# Designing an antibody Fv against a DUF7793 protein

The target is a DUF7793 domain-containing protein from Candidatus Amesbacteria.

Target sequence: MPNQVFLGEDGFIHNIVQGDQDATAAQYIHDQTVKLASQLSVSNRPIKILSDLTDIGKVDSNARRIASNIIQETEVNKVAIFGGNRLMRHMVNLVIKATGKTDRVRYFDAFDQAISWLKS

Starting Fv, numbered sequentially along each chain: VH: QVQLVQSGAEVKKPGASVKVSCKASGYTFTWYLMNWVRQAPGQGLEWMGNIYPKNGETNYNEKFKNRVTMTRDTSTSTVYMELSSLRSEDTAVYYCARQNLRLFRYWGQGTLVTVSS VL: DIVMTQSPDSLAVSLGERATINCKSSQSLYSSDNGDNQLTWYQQKPGQPPKLLIYWASSRKSGVPDRFSGSGSGTDFTLTISSLQAEDVAVYYCQNTYSDTFTFGGGTKVEIK

Co-folded model of the target and the binder:
Amino acid sequence: MPNQVFLGEDGFIHNIVQGDQDATAAQYIHDQTVKLASQLSVSNRPIKILSDLTDIGKVDSNARRIASNIIQETEVNKVAIFGGNRLMRHMVNLVIKATGKTDRVRYFDAFDQAISWLKS
Amino acid sequence: QVQLVQSGAEVKKPGASVKVSCKASGYTFTWYLMNWVRQAPGQGLEWMGNIYPKNGETNYNEKFKNRVTMTRDTSTSTVYMELSSLRSEDTAVYYCARQNLRLFRYWGQGTLVTVSS
Amino acid sequence: DIVMTQSPDSLAVSLGERATINCKSSQSLYSSDNGDNQLTWYQQKPGQPPKLLIYWASSRKSGVPDRFSGSGSGTDFTLTISSLQAEDVAVYYCQNTYSDTFTFGGGTKVEIK
Repeated sequence: MPNQVFLGEDGFIHNIVQGDQDATAAQYIHDQTVKLASQLSVSNRPIKILSDLTDIGKVDSNARRIASNIIQETEVNKVAIFGGNRLMRHMVNLVIKATGKTDRVRYFDAFDQAISWLKS
Repeated sequence: QVQLVQSGAEVKKPGASVKVSCKASGYTFTWYLMNWVRQAPGQGLEWMGNIYPKNGETNYNEKFKNRVTMTRDTSTSTVYMELSSLRSEDTAVYYCARQNLRLFRYWGQGTLVTVSS
Repeated sequence: DIVMTQSPDSLAVSLGERATINCKSSQSLYSSDNGDNQLTWYQQKPGQPPKLLIYWASSRKSGVPDRFSGSGSGTDFTLTISSLQAEDVAVYYCQNTYSDTFTFGGGTKVEIK
């Protein structure tokens, strides 16, 4: 299960989300993201997250709930999401709308657009 | 569920010291700064300082720097604030508050310290 | 230190009416690194600790009713309660979250007229 979460040299938390996502897989992403966010927080650096869904598989309801908790529980500056198929885009946009954080969480067609937005 | 539980009320005489504790649960204790804020009766909020539990580093409000000491015990997930050379104007409710970025998101219930002769 | 000045000191507003609280800082709270104004609002009800209400001048914490809104930039900030409810009786504090010395405004007590 090769989900990857790391703090890049760009100062962004990178989530590379691969394969099917159940509660265990989503909890790993959640816990690693919160850990890195706390490091940025202590340094007073903005919490900017890039989520790459290019190779994402099926996502169950527990995984969706865990993913939305980060957005609601963390003072994120910006979250950029890209990749995935049309169904995934629709699901992600519903979650974004439900959080009320539409000015801070966005879905993009391409990596370059996502990066450009995180830098702005 | 994040909880910050503080020690009970204290009554002290002028010139004494007081040590207030704040026990944290529901999160990884060493990942977040802990702040102390006081509020004298009928008055506003006054930031006293913070401590980073991971390494014990402190940042004190200059007003209290010579009288305040903040410490932590990572084995019990507890921070402490000690205020020495107490005066009547130190009578206040003392709060601990966990810092997310620079935001005080979670607060303890408060500890009343009364300084009277 | 950044001085935070709130006005008014107290405010009496009829139920369902708008309450407006002002906060001024002695220097700009805008952070170019973060892209936000580092101004935070807290609500404190009697006998309770303060509660985080609004951060970055205008972002509501999850669970805060939408009748609460924050606005302003730089040195001038406003907290608005669009339709005051009985449970909104509290003291409201602004806080500088720009510098490492976190200073609070003096508070604004909101009461029902």

All structures and binding effects described here come from prediction, not experiment.

## Round 1

With valine in place of VH Tyr52 and alanine in place of VL Ser59, computed binding goes down sharply against the starting design, the first template. Tyr52, in CDR-H2, packs against target Val42, while Ser59, in CDR-L2, only grazes target Arg104. Valine may be too short to replace the ring, but the variant cannot be placed reliably on the target.

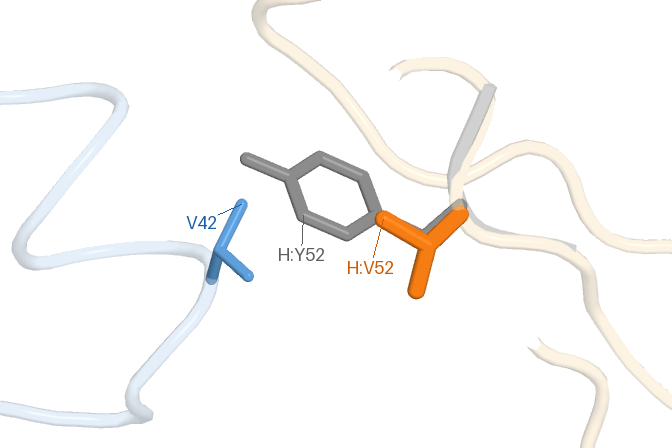
Valine in place of VH Tyr52 near target Val42, overlaid on the template pose (old side chain gray, new orange, target blue). Dashes in these pictures mark polar contacts in a single prediction; the text goes by what most predictions agree on, which may be fewer bonds.

## Round 2

CDR-H3 takes lysine in place of VH Leu101, methionine in place of Arg102 and tyrosine in place of Leu103, and predicted binding is weaker. Lys101 still packs against target Ser41 and Ile47 but trades a backbone hydrogen bond with Ser41 for a bond to the target Arg45 backbone. Tyr103 adds a hydrogen bond to target Glu75, whereas Met102 loses arginine's bond to target Asn44. These exchanges identify no single cause.

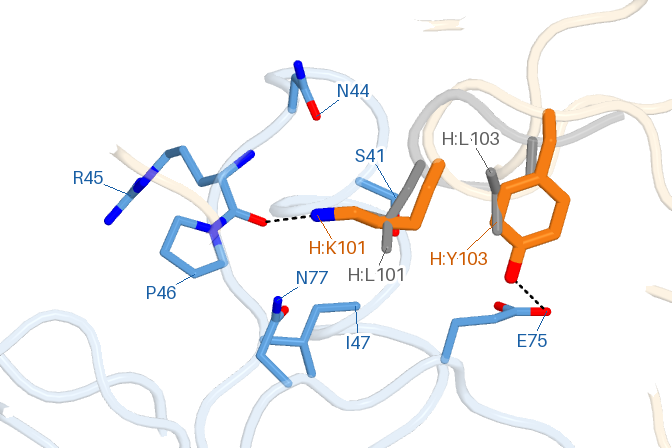
Lysine and tyrosine in place of VH Leu101 and Leu103, with target Ser41, Arg45, Ile47 and Glu75.

## Round 3

A variant with tryptophan in place of VH Tyr52, tyrosine in place of VL Asp36 and methionine in place of VL Tyr55 is expected to be a much weaker binder. In the template, Asp36 of CDR-L1 hydrogen-bonds to target Asn77 and forms a salt bridge with Arg104. Framework Tyr55 packs against target Glu75 and bonds to Lys101. The larger rings may fit poorly, although no dependable complex emerges to show it.

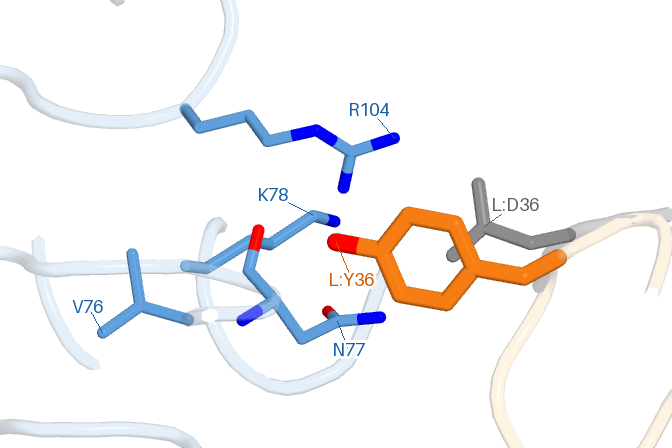
Tyrosine in place of VL Asp36, overlaid on the template pose near target Asn77 and Arg104.

## Round 4

Threonine in place of VH Leu101, with phenylalanine in place of VL Asp36, is predicted to be strongly deleterious. Threonine offers less nonpolar surface to target Ile47, and phenylalanine again puts a ring beside target Asn77 and Arg104. Either could matter, as the binding geometry is uncertain.

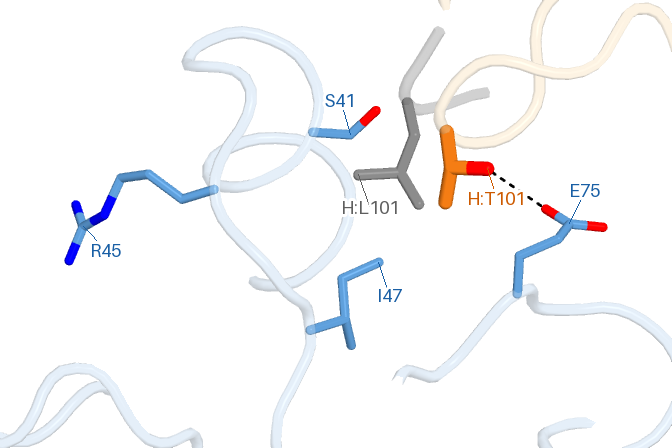
Threonine in place of VH Leu101, with target Ser41, Arg45, Ile47 and Glu75.

## Round 5

Computed binding goes down steeply with glycine in place of VH Trp31 and leucine in place of VH Tyr32. In the template, these CDR-H1 rings lie against a target helix: Trp31 covers Val34, Lys35 and Ser38, and Tyr32 meets Ser38. Glycine has no side chain to cover this surface, which plausibly explains why the variant finds no convincing position.

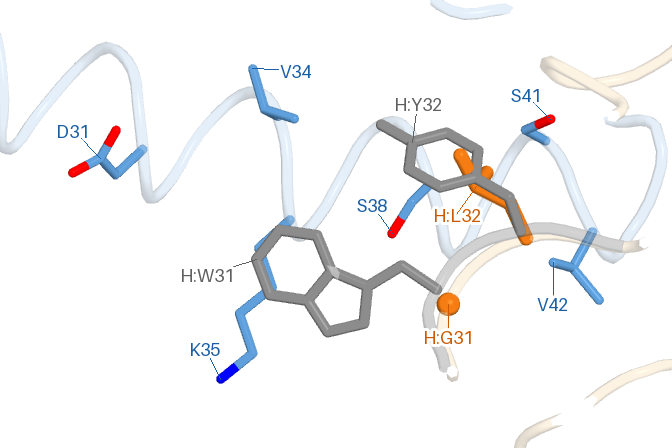
Glycine and leucine in place of VH Trp31 and Tyr32, overlaid on the template pose by target Val34, Lys35 and Ser38.

## Round 6

With arginine in place of VH Leu101, asparagine in place of VH Leu103 and lysine in place of VH Arg105, predicted binding is stronger. Arg101 keeps the packing against target Ile47, adds packing against Glu75, and hydrogen-bonds to Ser41, Asn77 and the backbones of Arg45 and Glu75. Its long stem and polar tip seem suited to this mixed surface.

Asn103 hydrogen-bonds to target Glu75 where leucine only packed, and VL Asn34 gains a bond to the target Asn44 backbone. Together these gains apparently outweigh losing the salt bridge from Arg105 to target Glu75. This variant becomes the template.

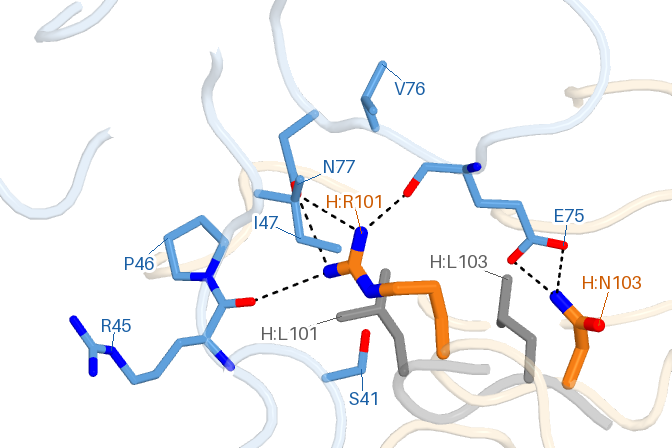
Arginine and asparagine in place of VH Leu101 and Leu103, with target Ser41, Arg45, Ile47, Glu75 and Asn77.

## Round 7

Tyrosine in place of VH Trp31, with asparagine in place of VL Thr97, is predicted to be beneficial. Tyr31 covers the same target residues as tryptophan, and position 97, in CDR-L3, has no persistent target contact before or after. VH Tyr32 loses its packing against target Ser38, and VL Asn34 its bond to the target Asn44 backbone. The contacts do not explain the gain. Both substitutions enter the template.

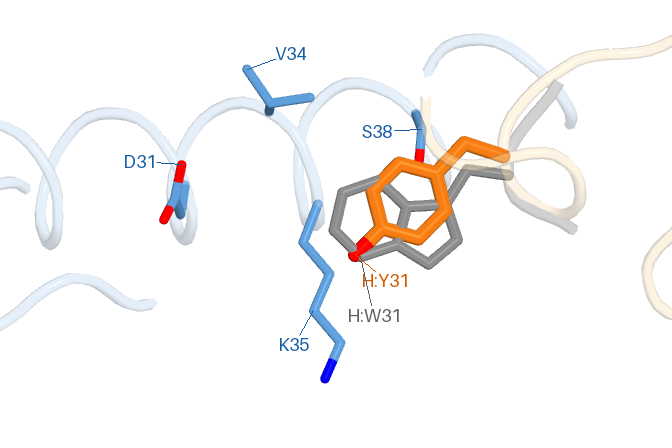
Tyrosine in place of VH Trp31, beside target Val34, Lys35 and Ser38.

## Round 8

Putting lysine in place of both VH Arg101 and VH Arg102 makes predicted binding much weaker. Lys102 still rests against target Asn44, but Lys101 only packs against target Ser41, losing arginine's contacts with Ile47, Glu75 and Asn77. New contacts elsewhere, including VL Ser59 with target Arg104, do not compensate. Charge is conserved, so the broad hydrogen-bonding reach of arginine's guanidinium group probably matters.

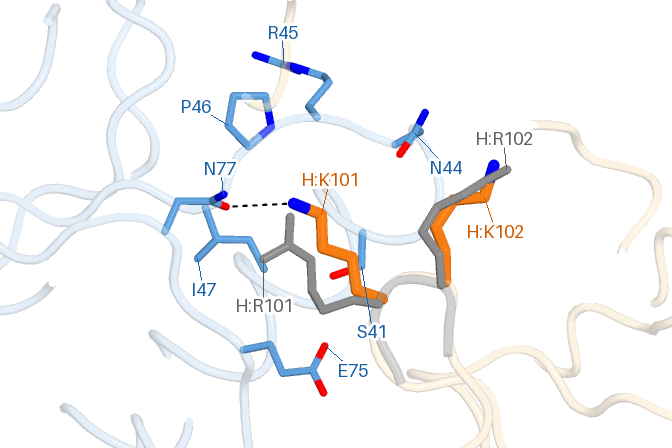
Lysines in place of VH Arg101 and Arg102, with target Ser41, Asn44, Ile47, Glu75 and Asn77.

## Round 9

Computed binding goes down with leucine in place of VH Tyr31, methionine in place of VH Leu33 and isoleucine in place of VL Tyr55. Met33 preserves packing against target Val42, and Ile55 against target Glu75. Leu31, however, no longer reaches target Val34. Reduced helix coverage may be the cost, despite new polar contacts from VL to target Asn44 and Glu75.

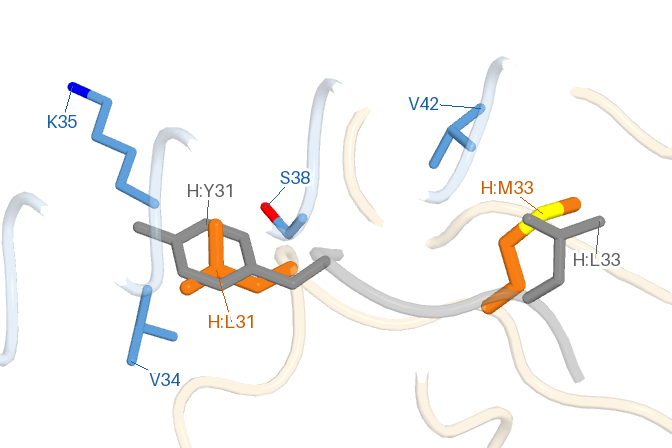
Leucine and methionine in place of VH Tyr31 and Leu33, with target Val34, Lys35, Ser38 and Val42.

## Round 10

The Fv with arginine in place of VH Tyr31 and isoleucine in place of VH Leu33 is expected to be a weaker binder. Ile33 maintains contact with target Val42, and VH Tyr32 regains target Ser38. Like leucine, Arg31 touches target Lys35 and Ser38 but misses Val34, suggesting that a flat ring covers this helix better than a flexible chain.

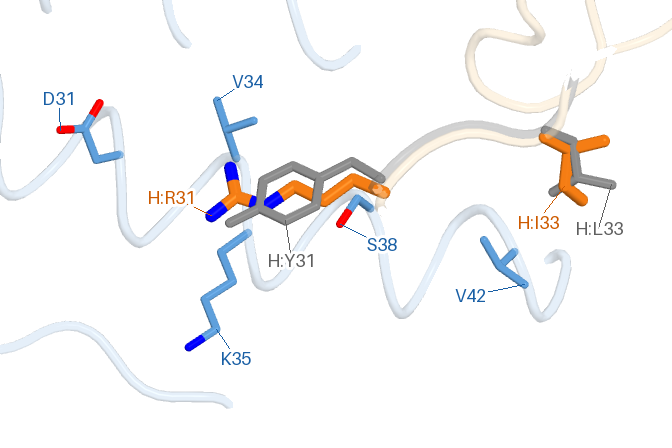
Arginine and isoleucine in place of VH Tyr31 and Leu33, with target Val34, Lys35, Ser38 and Val42.

## Round 11

Phenylalanine in place of VH Tyr31, lysine in place of VH Arg102 and threonine in place of VH Asn103 are together predicted to be strongly deleterious. Phe31 retains the helix contacts, and Thr103 still hydrogen-bonds to target Glu75. Lys102 merely brushes target Asn44, where arginine packed. So modest a change does not readily explain so large a drop.

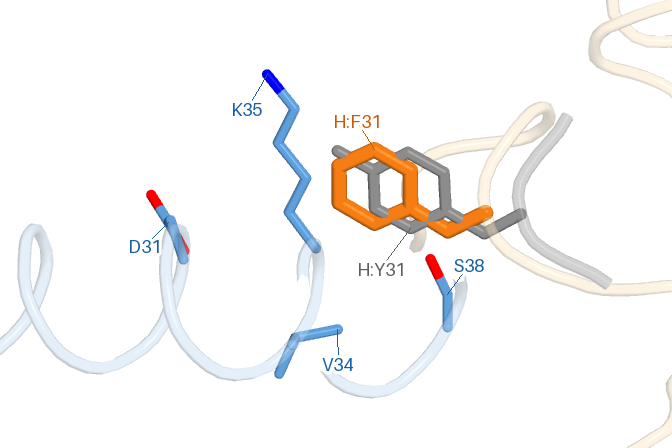
Phenylalanine in place of VH Tyr31, beside target Val34, Lys35 and Ser38.

## Round 12

With isoleucine in place of VH Leu33, aspartate in place of VL Ser31 and valine in place of VL Asp36, computed binding goes up. Ile33 packs against target Val42 as leucine did. Asp31, in CDR-L1, accepts a hydrogen bond from target Asn44, where serine had no lasting contact, and VL Asn34 regains that residue's backbone.

Val36 gives up aspartate's bonds to target Asn77 and Arg104, but VL Tyr55 and Ser59 now hydrogen-bond to Arg104. The salt bridge thus appears dispensable, so its loss alone may not explain rounds 3 and 4. All three substitutions pass into the template.

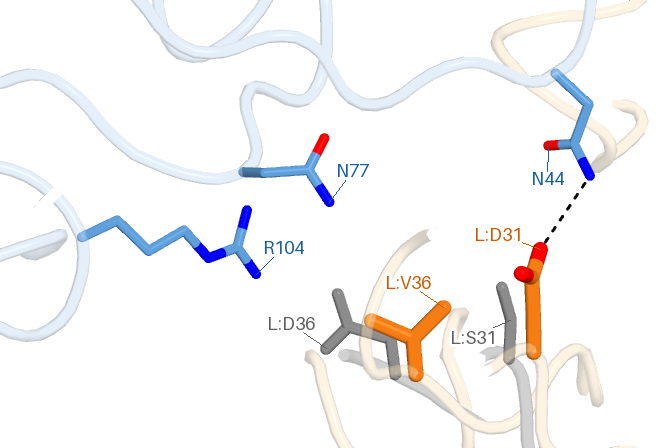
Aspartate and valine in place of VL Ser31 and Asp36, with target Asn44, Asn77 and Arg104.

## Round 13

Predicted binding is weaker with leucine in place of VH Tyr32, serine in place of VH Arg101 and aspartate in place of VL Ser59. Leu32 packs against target Ser38, Asp59 forms a salt bridge with target Arg104, and VH Lys105 gains one with target Glu73. Yet Ser101 bonds only to target Glu75, and VH Ile33 and Arg102 lose their packing. Serine seems too short to span the site arginine occupies.

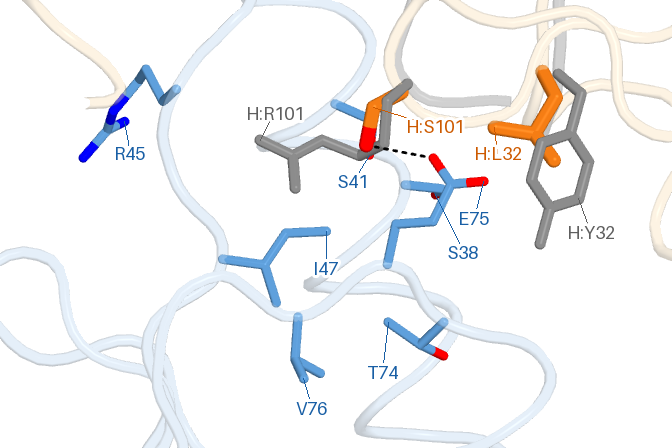
Serine and leucine in place of VH Arg101 and Tyr32, with target Ser38, Ser41, Ile47 and Glu75.

## Round 14

Lysine in place of VH Arg101, serine in place of VL Asp31 and asparagine in place of VL Tyr55 yield what is expected to be a far weaker binder. Lys101 bonds to the target Arg45 backbone but misses Ile47 and Asn77. Ser31 loses target Asn44, and Asn55 bonds to target Glu75 while abandoning Arg104. Each loss could contribute.

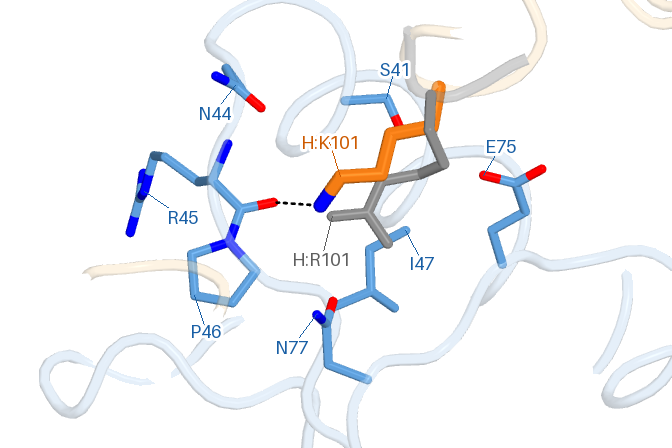
Lysine in place of VH Arg101, with target Ser41, Arg45, Ile47, Glu75 and Asn77.

## Round 15

Computed binding goes down markedly with phenylalanine in place of VH Arg102, glycine in place of VH Asn103 and threonine in place of VL Asn34. In the template, Asn34 links target Asn44, Pro46 and Asn77, while Arg102 meets target Asn44 and Asn103 meets target Glu75. Shortening Asn34 or loosening CDR-H3 with glycine could disrupt this network, but the modelled complex is too uncertain to tell.

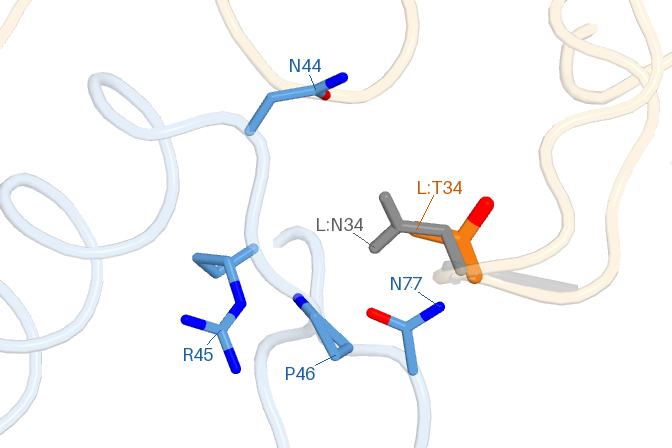
Threonine in place of VL Asn34, with target Asn44, Arg45, Pro46 and Asn77.

## Round 16

With histidine in place of VH Asn100, tyrosine in place of VH Arg101 and lysine in place of VL Tyr55, predicted binding is far weaker. All three original residues contact target Glu75. Rigid rings may not reproduce the CDR-H3 hydrogen bonds, and lysine could repel target Arg104, though no trustworthy arrangement is available to check.

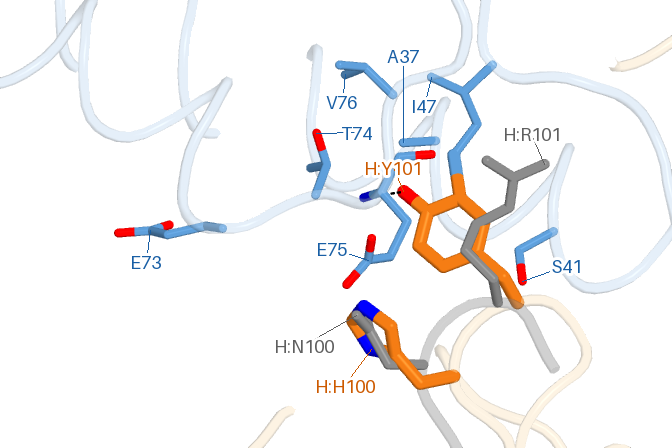
Histidine and tyrosine in place of VH Asn100 and Arg101, with target Ser41, Ile47 and Glu75.

## What the target favors

The best design, from round 12, carries the substitutions of rounds 6, 7 and 12. It has a confidently modelled interface and is expected to be a much stronger binder than the starting Fv.

Final sequence: VH: QVQLVQSGAEVKKPGASVKVSCKASGYTFTYYIMNWVRQAPGQGLEWMGNIYPKNGETNYNEKFKNRVTMTRDTSTSTVYMELSSLRSEDTAVYYCARQNRRNFKYWGQGTLVTVSS VL: DIVMTQSPDSLAVSLGERATINCKSSQSLYDSDNGVNQLTWYQQKPGQPPKLLIYWASSRKSGVPDRFSGSGSGTDFTLTISSLQAEDVAVYYCQNNYSDTFTFGGGTKVEIK

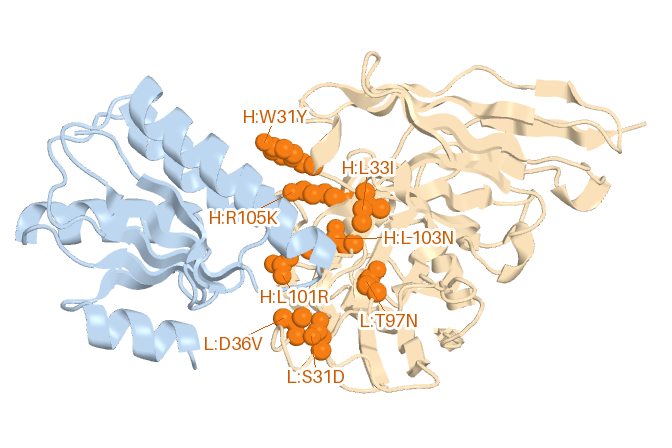
The final complex, with the target pale blue, the binder pale orange and side chains that differ from the start as orange spheres.

Because substitutions came in groups, individual preferences remain inferences. Along the target helix, the predictions favor tyrosine at VH 31 over Val34, Lys35 and Ser38, with VH Ile33 and Tyr52 providing nonpolar cover for Val42. At the center, they favor arginine at VH 101, spanning target Ser41, Arg45, Ile47, Glu75 and Asn77, flanked by VH Asn100 and Asn103 as hydrogen-bond donors to Glu75.

Target Asn44 suits polar partners at VL Asp31 and Asn34, with VH Arg102 packed alongside. Target Arg104 is served by the VL Tyr55 and Trp56 rings and the Ser59 hydroxyl, without a salt bridge.

The predictions argue against combinations that replace either arginine at VH 101 and 102, even with lysine, remove the rings at VH 31 or VL 55, alter VH Tyr52, or add a ring at VL 36.